# Substitutions in an antibody Fv directed at a glutaredoxin family protein

The target is a glutaredoxin family protein from Gammaproteobacteria.

Target sequence: MKSTTPILTFYHRENCHLCEDMWRHLRELQTGRDFDFELVRVDVDSDNVLQQRFGTLVPVLLGDDRVICNYYLDPEALERYLTGVV

Starting Fv, numbered sequentially along each chain: VH: QVQLQQSGPEVVKPGASVKMSCKASGYIFLAGELHWVRQKPGQGLDWIGYIYPAVGTADYDEKFKGKATLTSDTSTSTAYMELSSLRSEDTAVYYCARGPLGSSGGSGLLYWGQGTLVTVSS VL: DIVMTQSPDSLAVSLGERVTMNCKSSQSIFFRLFKKNGLAWYQQKPGQSPKLLIYWASTRESGVPDRFSGSGSGTDFTLTISSVQAEDVAVYYCQQSAYGTTFGGGTKLEIK

All structures and outcomes described here are computed predictions, not experimental measurements.

## Round 1: heavy p.Tyr52Ser + p.Gly102His + p.Ser107Phe

Heavy Tyr52, in CDR-H2, rests against target Val67 and Asn70 and hydrogen-bonds to the latter. In CDR-H3, Gly102 and Ser107 graze target Tyr72 and Glu76, respectively. With these substitutions, the binder is predicted to hold the target far less firmly. No reliable pose emerges. Losing the tyrosine's contacts is a plausible cause, although the added bulk in CDR-H3 may contribute.

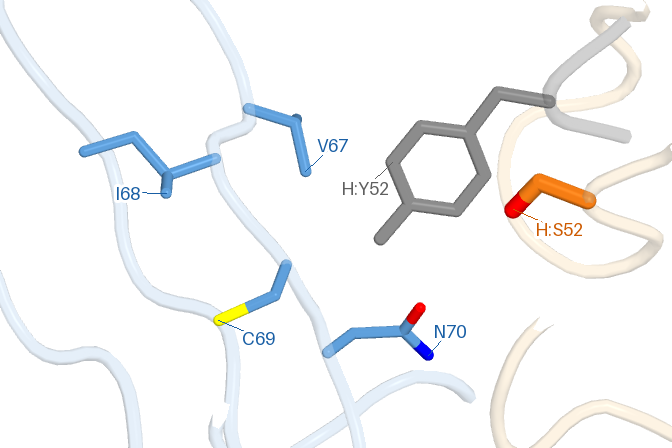
Heavy p.Tyr52Ser near target Val67, Ile68, Cys69 and Asn70, with the old side chain gray, the new one orange and target residues blue. In every panel, a dashed line is a polar contact in that particular model; some don't hold up in repeat predictions, and the text doesn't count them.

## Round 2: heavy p.Ser107Asp

Heavy Ser107 makes only marginal contact with target Glu76. Applied to the reference, still the starting design, this substitution disfavors predicted binding. Aspartate brings a negative charge close to the glutamate, and the two probably repel.

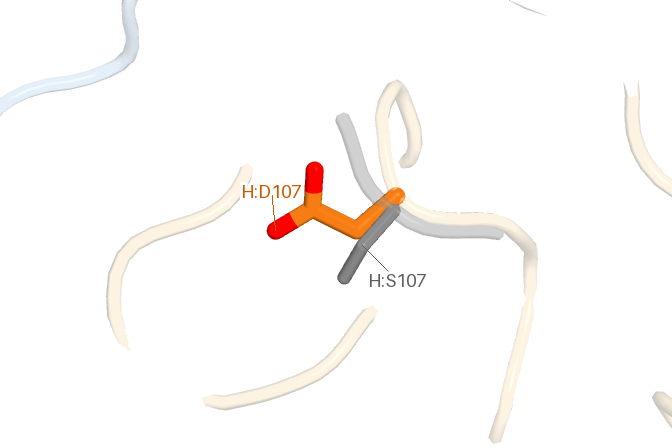
Heavy p.Ser107Asp, with no target residue near enough to be drawn.

## Round 3: heavy p.Tyr52Thr + light p.Leu33Tyr

Heavy Tyr52 engages target Val67 and Asn70, while light Leu33, in CDR-L1, nestles among target Leu29, Phe35, Leu78 and Glu79. The expectation is that this pair greatly weakens binding. The complex cannot be modelled with confidence. Threonine may be too short for one site, or tyrosine too large for the other.

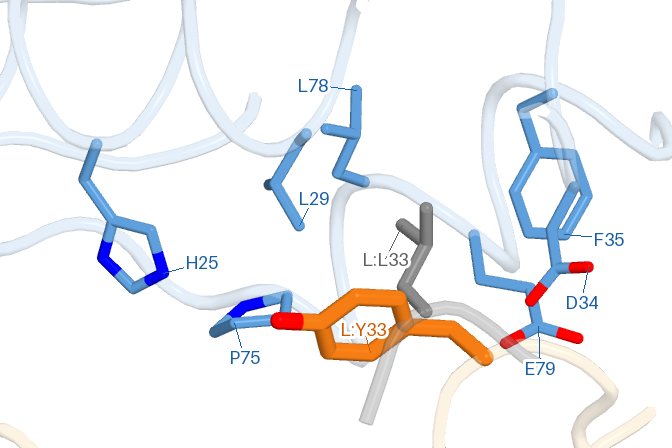
Light p.Leu33Tyr among target His25, Leu29, Asp34, Phe35, Pro75, Leu78 and Glu79.

## Round 4: heavy p.Ser103Pro + light p.Phe34Tyr

Heavy Ser103 has no stable target contact, and light Phe34 lies against target Pro75. For this pair, the computed binding verdict is favorable, and the variant becomes the reference.

Heavy Pro103 meets target Tyr72, while light Tyr34 keeps the Pro75 contact. Target Glu76 gains hydrogen bonds from heavy Ser107 and light Trp56, in place of a bond from the heavy Gly106 backbone and packing by Trp56. Light Arg32 also bonds to the target Asp34 backbone. Proline may steady CDR-H3, but neither substitution is tested alone.

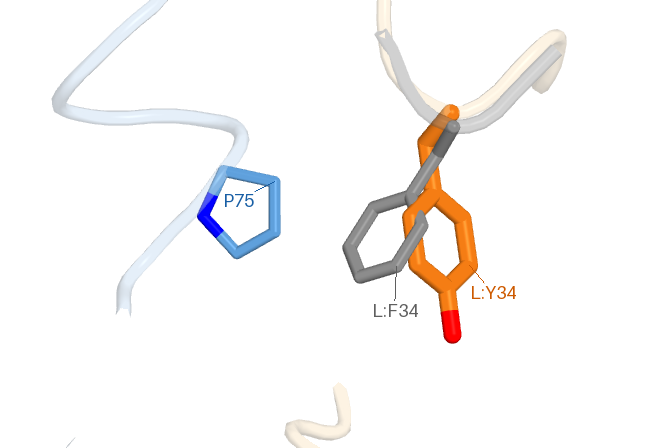
Light p.Phe34Tyr beside target Pro75.

## Round 5: heavy p.Ala54Tyr + p.Gly102Ala

Heavy Ala54 contacts target Leu57, and heavy Gly102 brushes target Tyr72. With these substitutions, the modelled binder holds the target much less firmly. Both contacts persist, heavy Glu33 gains a salt bridge to target Arg80, and heavy Asp59 reaches target Val86. These contacts do not explain the decline, though tyrosine may crowd a site suited to alanine.

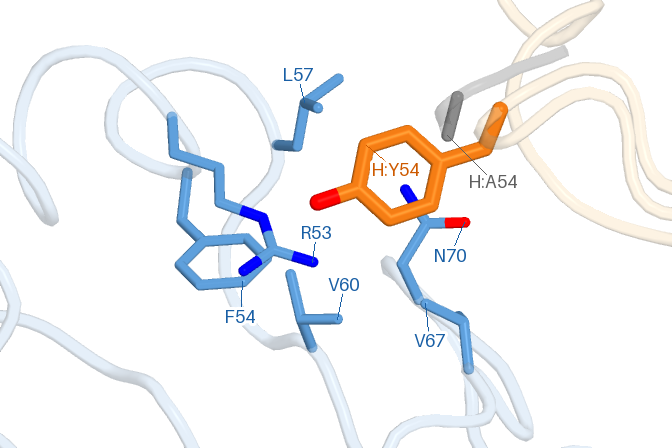
Heavy p.Ala54Tyr with target Arg53, Phe54, Leu57, Val60, Val67 and Asn70.

## Round 6: heavy p.Ala54Pro + light p.Phe30Leu + light p.Phe31Asp

Heavy Ala54 touches target Leu57. Light Phe30 skims target Glu79, and light Phe31 lies across Glu76 and Glu79. Applied to the reference, this combination strongly disfavors predicted binding. No dependable pose is found. An aspartate facing two glutamates is a likely liability, although proline could also distort CDR-H2.

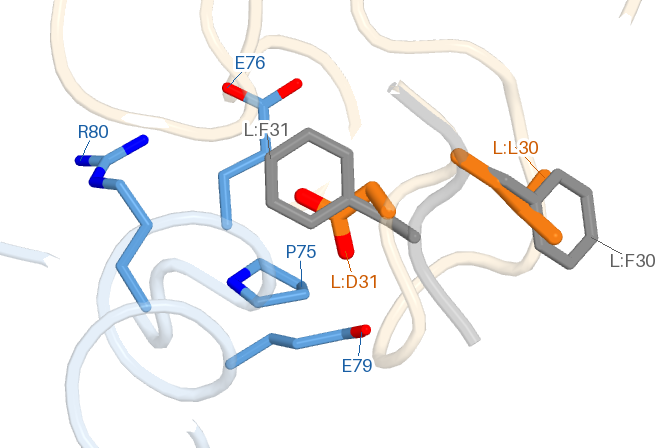
Light p.Phe31Asp + p.Phe30Leu, overlaid on the reference pose, near target Pro75, Glu76, Glu79 and Arg80.

## Round 7: light p.Phe31Thr

The ring of light Phe31 spans target Glu76 and Glu79, on successive helical turns. This substitution is expected to weaken binding greatly. Threonine reaches only Glu79. Light Arg32 and Trp56 lose their side-chain hydrogen bonds to the target, and heavy Leu30 leaves target Leu57. New contacts with target Arg80 and Thr83 do not compensate, suggesting that the broad ring helps seat the whole Fv.

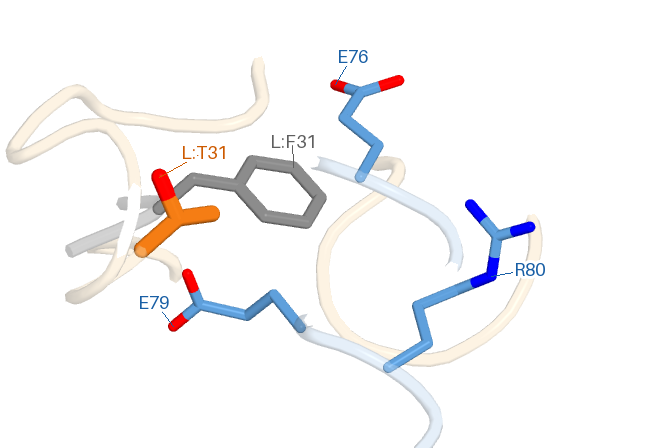
Light p.Phe31Thr facing target Glu76, Glu79 and Arg80.

## Round 8: light p.Tyr99Phe

Light Tyr99, in CDR-L3, leans on target Val85. Here the predicted binding verdict is unfavorable. Phenylalanine keeps that contact, so the interface offers no clear explanation. The hydroxyl may matter for solvation or loop shape.

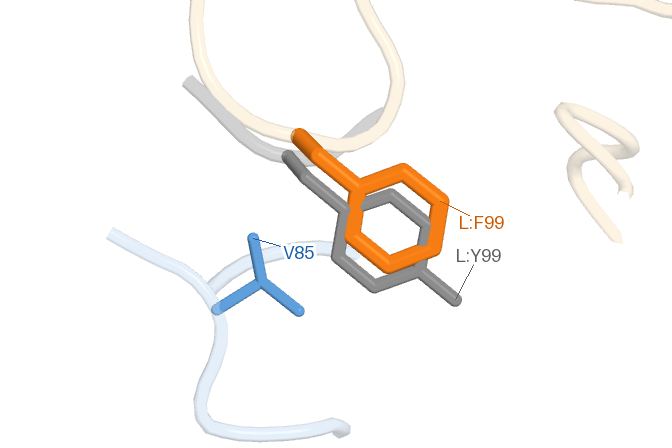
Light p.Tyr99Phe beside target Val85.

## Round 9: heavy p.Gly102Arg + light p.Phe31Tyr

Heavy Gly102 grazes target Tyr72, and light Phe31 covers target Glu76 and Glu79. With this pair, the binder is computed to hold the target far less firmly. Heavy Arg102 finds no lasting partner. Light Tyr31 keeps the ring contacts and hydrogen-bonds to target Arg80, but light Trp56 loses its bond to Glu76. Either substitution could be responsible.

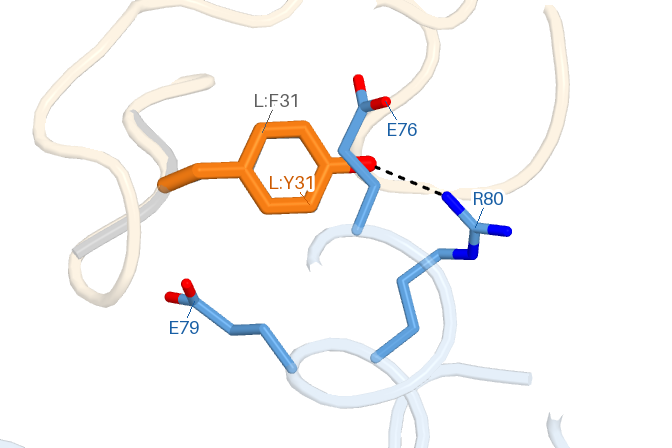
Light p.Phe31Tyr with target Glu76, Glu79 and Arg80.

## Round 10: heavy p.Ile28Trp + p.Glu33Gln

In CDR-H1, heavy Ile28 contacts target Tyr71, and heavy Glu33 lies at the edge of target Arg80. Applied to the reference, the pair disfavors modelled binding. Both contacts remain, while light Trp56 trades its hydrogen bond to target Glu76 for packing. Removing a negative charge near Arg80 may cost some attraction, but the tryptophan's effect cannot be separated from this.

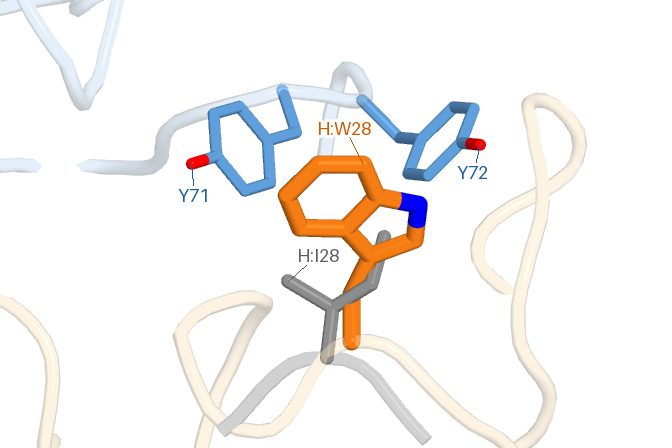
Heavy p.Ile28Trp near target Tyr71 and Tyr72.

## Round 11: light p.Arg32Phe

Light Arg32 lies along target Phe35, bonds to the target Asp34 backbone, and uses its own backbone to bond to target Glu79. The prediction is that phenylalanine weakens binding. The Phe35 and Glu79 contacts survive, and light Tyr34 reaches target Leu29, but the Asp34 bond and the light Trp56 bond to target Glu76 disappear. Arginine's polar tip probably suits this acidic neighborhood better.

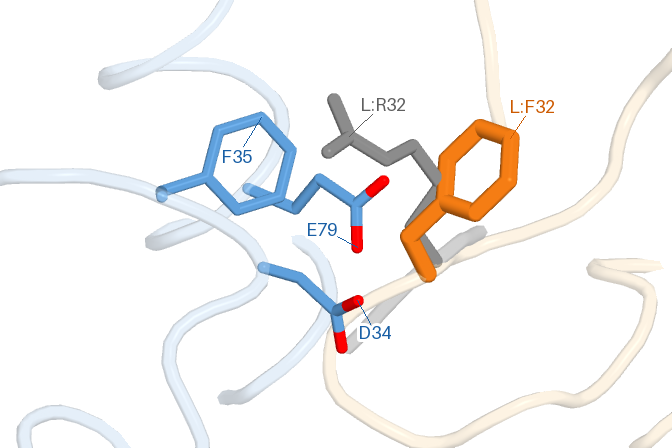
Light p.Arg32Phe with target Asp34, Phe35 and Glu79.

## Round 12: light p.Leu33Gly

Light Leu33 fills a largely hydrophobic site formed by target Leu29, Phe35 and Leu78, and both touches and hydrogen-bonds to Glu79. For glycine, the computed binding verdict is strongly unfavorable. No credible pose remains. Removing the side chain presumably empties the site and loosens the loop. Together with round 3, this suggests that close fit matters here.

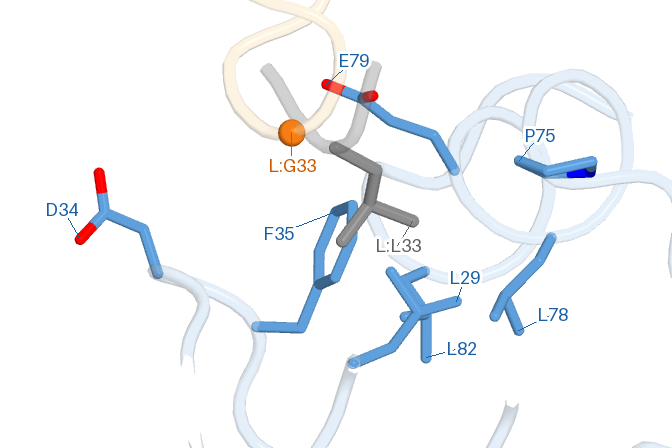
Light p.Leu33Gly among target Leu29, Asp34, Phe35, Pro75, Leu78, Glu79 and Leu82.

## Round 13: light p.Arg32Leu

Light Arg32 contacts target Asp34, Phe35 and Glu79. With leucine in its place, the binder is predicted to hold the target much less firmly. As in round 11, the Phe35 and Glu79 contacts stay, while the Asp34 and light Trp56 hydrogen bonds go. Nonpolar packing again appears insufficient, although the contacts do not clearly explain the larger penalty.

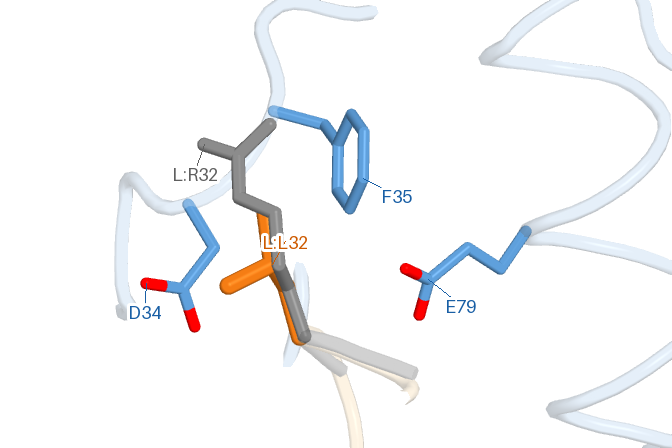
Light p.Arg32Leu with target Asp34, Phe35 and Glu79.

## Round 14: heavy p.Tyr50Lys + light p.Ser97Arg

Heavy Tyr50 has no persistent target contact, whereas the light Ser97 backbone hydrogen-bonds to target Arg80. Applied to the reference, this pair strongly disfavors predicted binding. The pose becomes indeterminate. The new arginine may crowd or repel target Arg80, and lysine may disturb the support for CDR-H2.

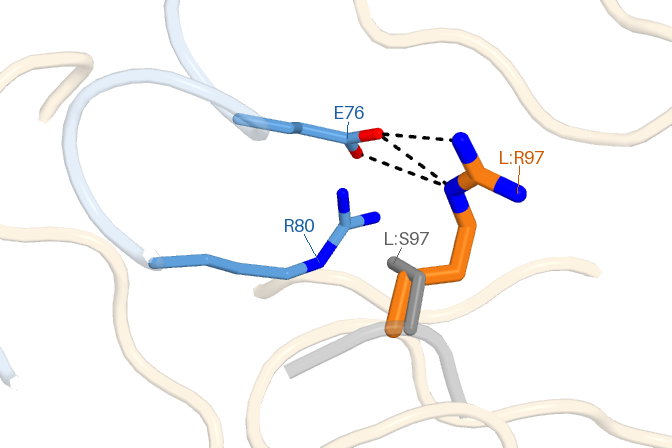
Light p.Ser97Arg near target Glu76 and Arg80.

## Round 15: heavy p.Gly102Asn

Heavy Gly102 only brushes target Tyr72. The expectation is that asparagine strengthens binding, and this variant becomes the reference.

Heavy Asn102 now rests on Tyr72, heavy Pro103 shifts from there to target Asp74, and heavy Ser104 forms a backbone-to-backbone hydrogen bond with target Leu73. Light Tyr34 also bonds to target His25. Asparagine seems to align CDR-H3 with the target loop. Histidine, alanine and arginine appeared here only alongside other substitutions, so their own effects remain uncertain.

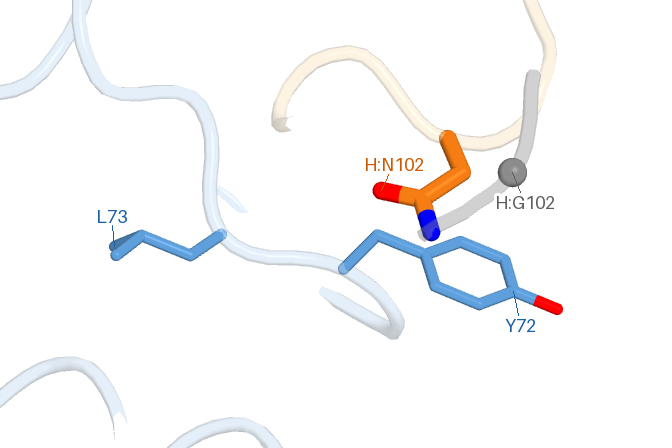
Heavy p.Gly102Asn beside target Tyr72 and Leu73.

## Round 16: heavy p.Leu101Tyr + light p.Gly100Gln

Heavy Leu101 contacts target Tyr72, and light Gly100 skims target Arg80. For this pair, the predicted binding verdict is neutral, and the reference is retained. Heavy Tyr101 keeps the Tyr72 contact, light Gln100 merely grazes target Arg80 and Val85, and heavy Ser104 adds a bond to the target Leu73 backbone. The larger side chains appear tolerated but add little.

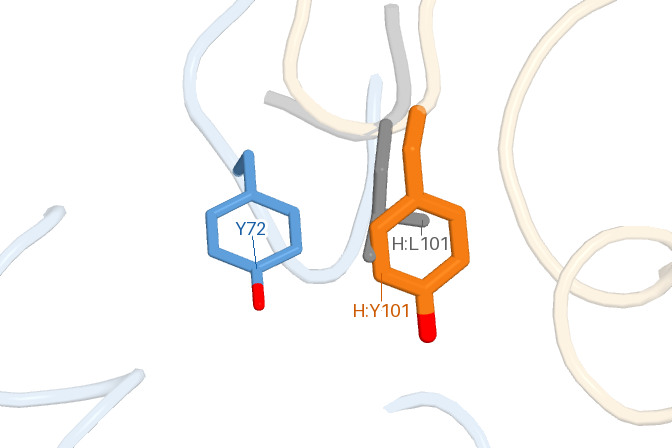
Heavy p.Leu101Tyr against target Tyr72.

## Round 17: light p.Tyr34Phe + p.Asn37Tyr + p.Ala98Tyr

Light Tyr34 touches target His25 and Pro75 and hydrogen-bonds to the histidine. Light Asn37 has no regular target partner, and light Ala98 brushes target Arg80 and Val85. With these substitutions, the modelled binder holds the target more firmly, and all three enter the reference.

Light Phe34, the original residue, gives up His25 and lies against target Pro75 and Glu76. Light Tyr37 makes no steady contact. Light Tyr98 spans target Glu79 and Val85 and hydrogen-bonds to the glutamate, a plausible source of the gain, though no variant isolates it.

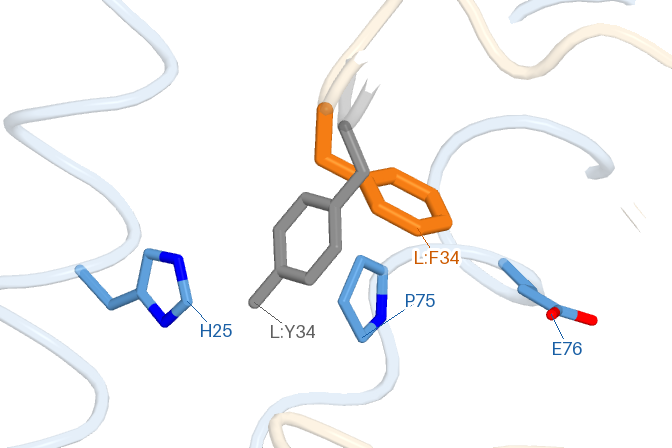
Light p.Tyr34Phe with target His25, Pro75 and Glu76.

## Round 18: heavy p.Pro103Leu + light p.Arg32Tyr + light p.Tyr98Gln

Heavy Pro103 contacts target Asp74, light Arg32 engages target Phe35 and Glu79, and light Tyr98 bridges target Glu79 and Val85. Applied to the reference, this combination strongly disfavors computed binding.

Light Tyr32 preserves the arginine's contacts, but heavy Leu103 and light Gln98 only skim the target. Heavy Ser104 loses its backbone bond to target Leu73, and heavy Ser107 and light Trp56 lose their side-chain bonds to target Glu76. A new Ser107 backbone bond and a heavy Glu33 salt bridge to target Arg80 do not compensate. The loss is probably spread over several sites.

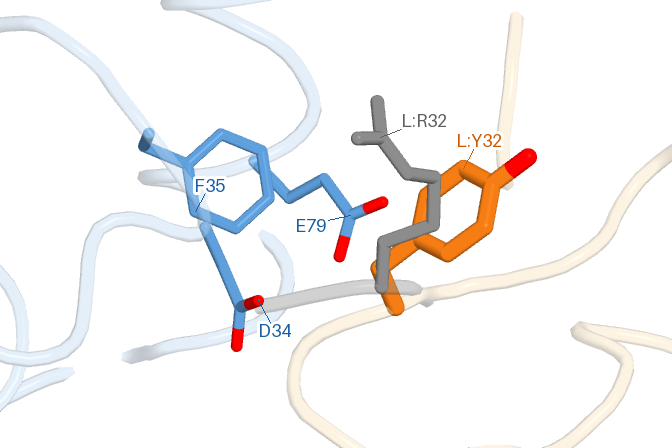
Light p.Arg32Tyr with target Asp34, Phe35 and Glu79.

## The resulting design

The best design is that of round 17, which differs from the start by heavy p.Gly102Asn + p.Ser103Pro and light p.Asn37Tyr + p.Ala98Tyr. It is predicted to bind far better than the starting Fv, with a confidently modelled interface.

Final sequence: VH: QVQLQQSGPEVVKPGASVKMSCKASGYIFLAGELHWVRQKPGQGLDWIGYIYPAVGTADYDEKFKGKATLTSDTSTSTAYMELSSLRSEDTAVYYCARGPLNPSGGSGLLYWGQGTLVTVSS VL: DIVMTQSPDSLAVSLGERVTMNCKSSQSIFFRLFKKYGLAWYQQKPGQSPKLLIYWASTRESGVPDRFSGSGSGTDFTLTISSVQAEDVAVYYCQQSYYGTTFGGGTKLEIK

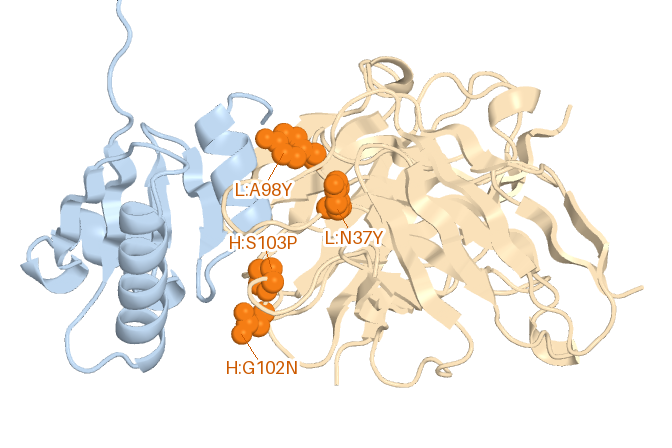
The final complex, with the target pale blue, the binder pale orange and side chains that differ from the start shown as orange spheres.

## What the predictions favor for this target

On the light chain, the predictions favor leucine at 33 in the target's hydrophobic site, phenylalanine at 31 across target Glu76 and Glu79, and arginine at 32 beside target Asp34 and Phe35. Tyrosine is preferred to phenylalanine at 99, and a tyrosine at 98 can combine packing with a bond to target Glu79. Neutral hydrogen-bond donors at light 56, light 97 and heavy 107 suit target Glu76.

On the heavy chain, the favored designs keep Tyr52 against target Val67 and Asn70, and a small residue at 54 beside target Leu57. Asn102 followed by Pro103 fits the target loop from Tyr72 to Asp74. The evidence for heavy 52, 54 and 103 and for light 98 comes only from combined substitutions.

The predictions argue against negative charge near target Glu76, smaller side chains at light 31 or 33, and nonpolar replacements at light 32. An added contact is not enough by itself: the salt bridge from heavy Glu33 to target Arg80 is gained only in variants predicted to bind much worse.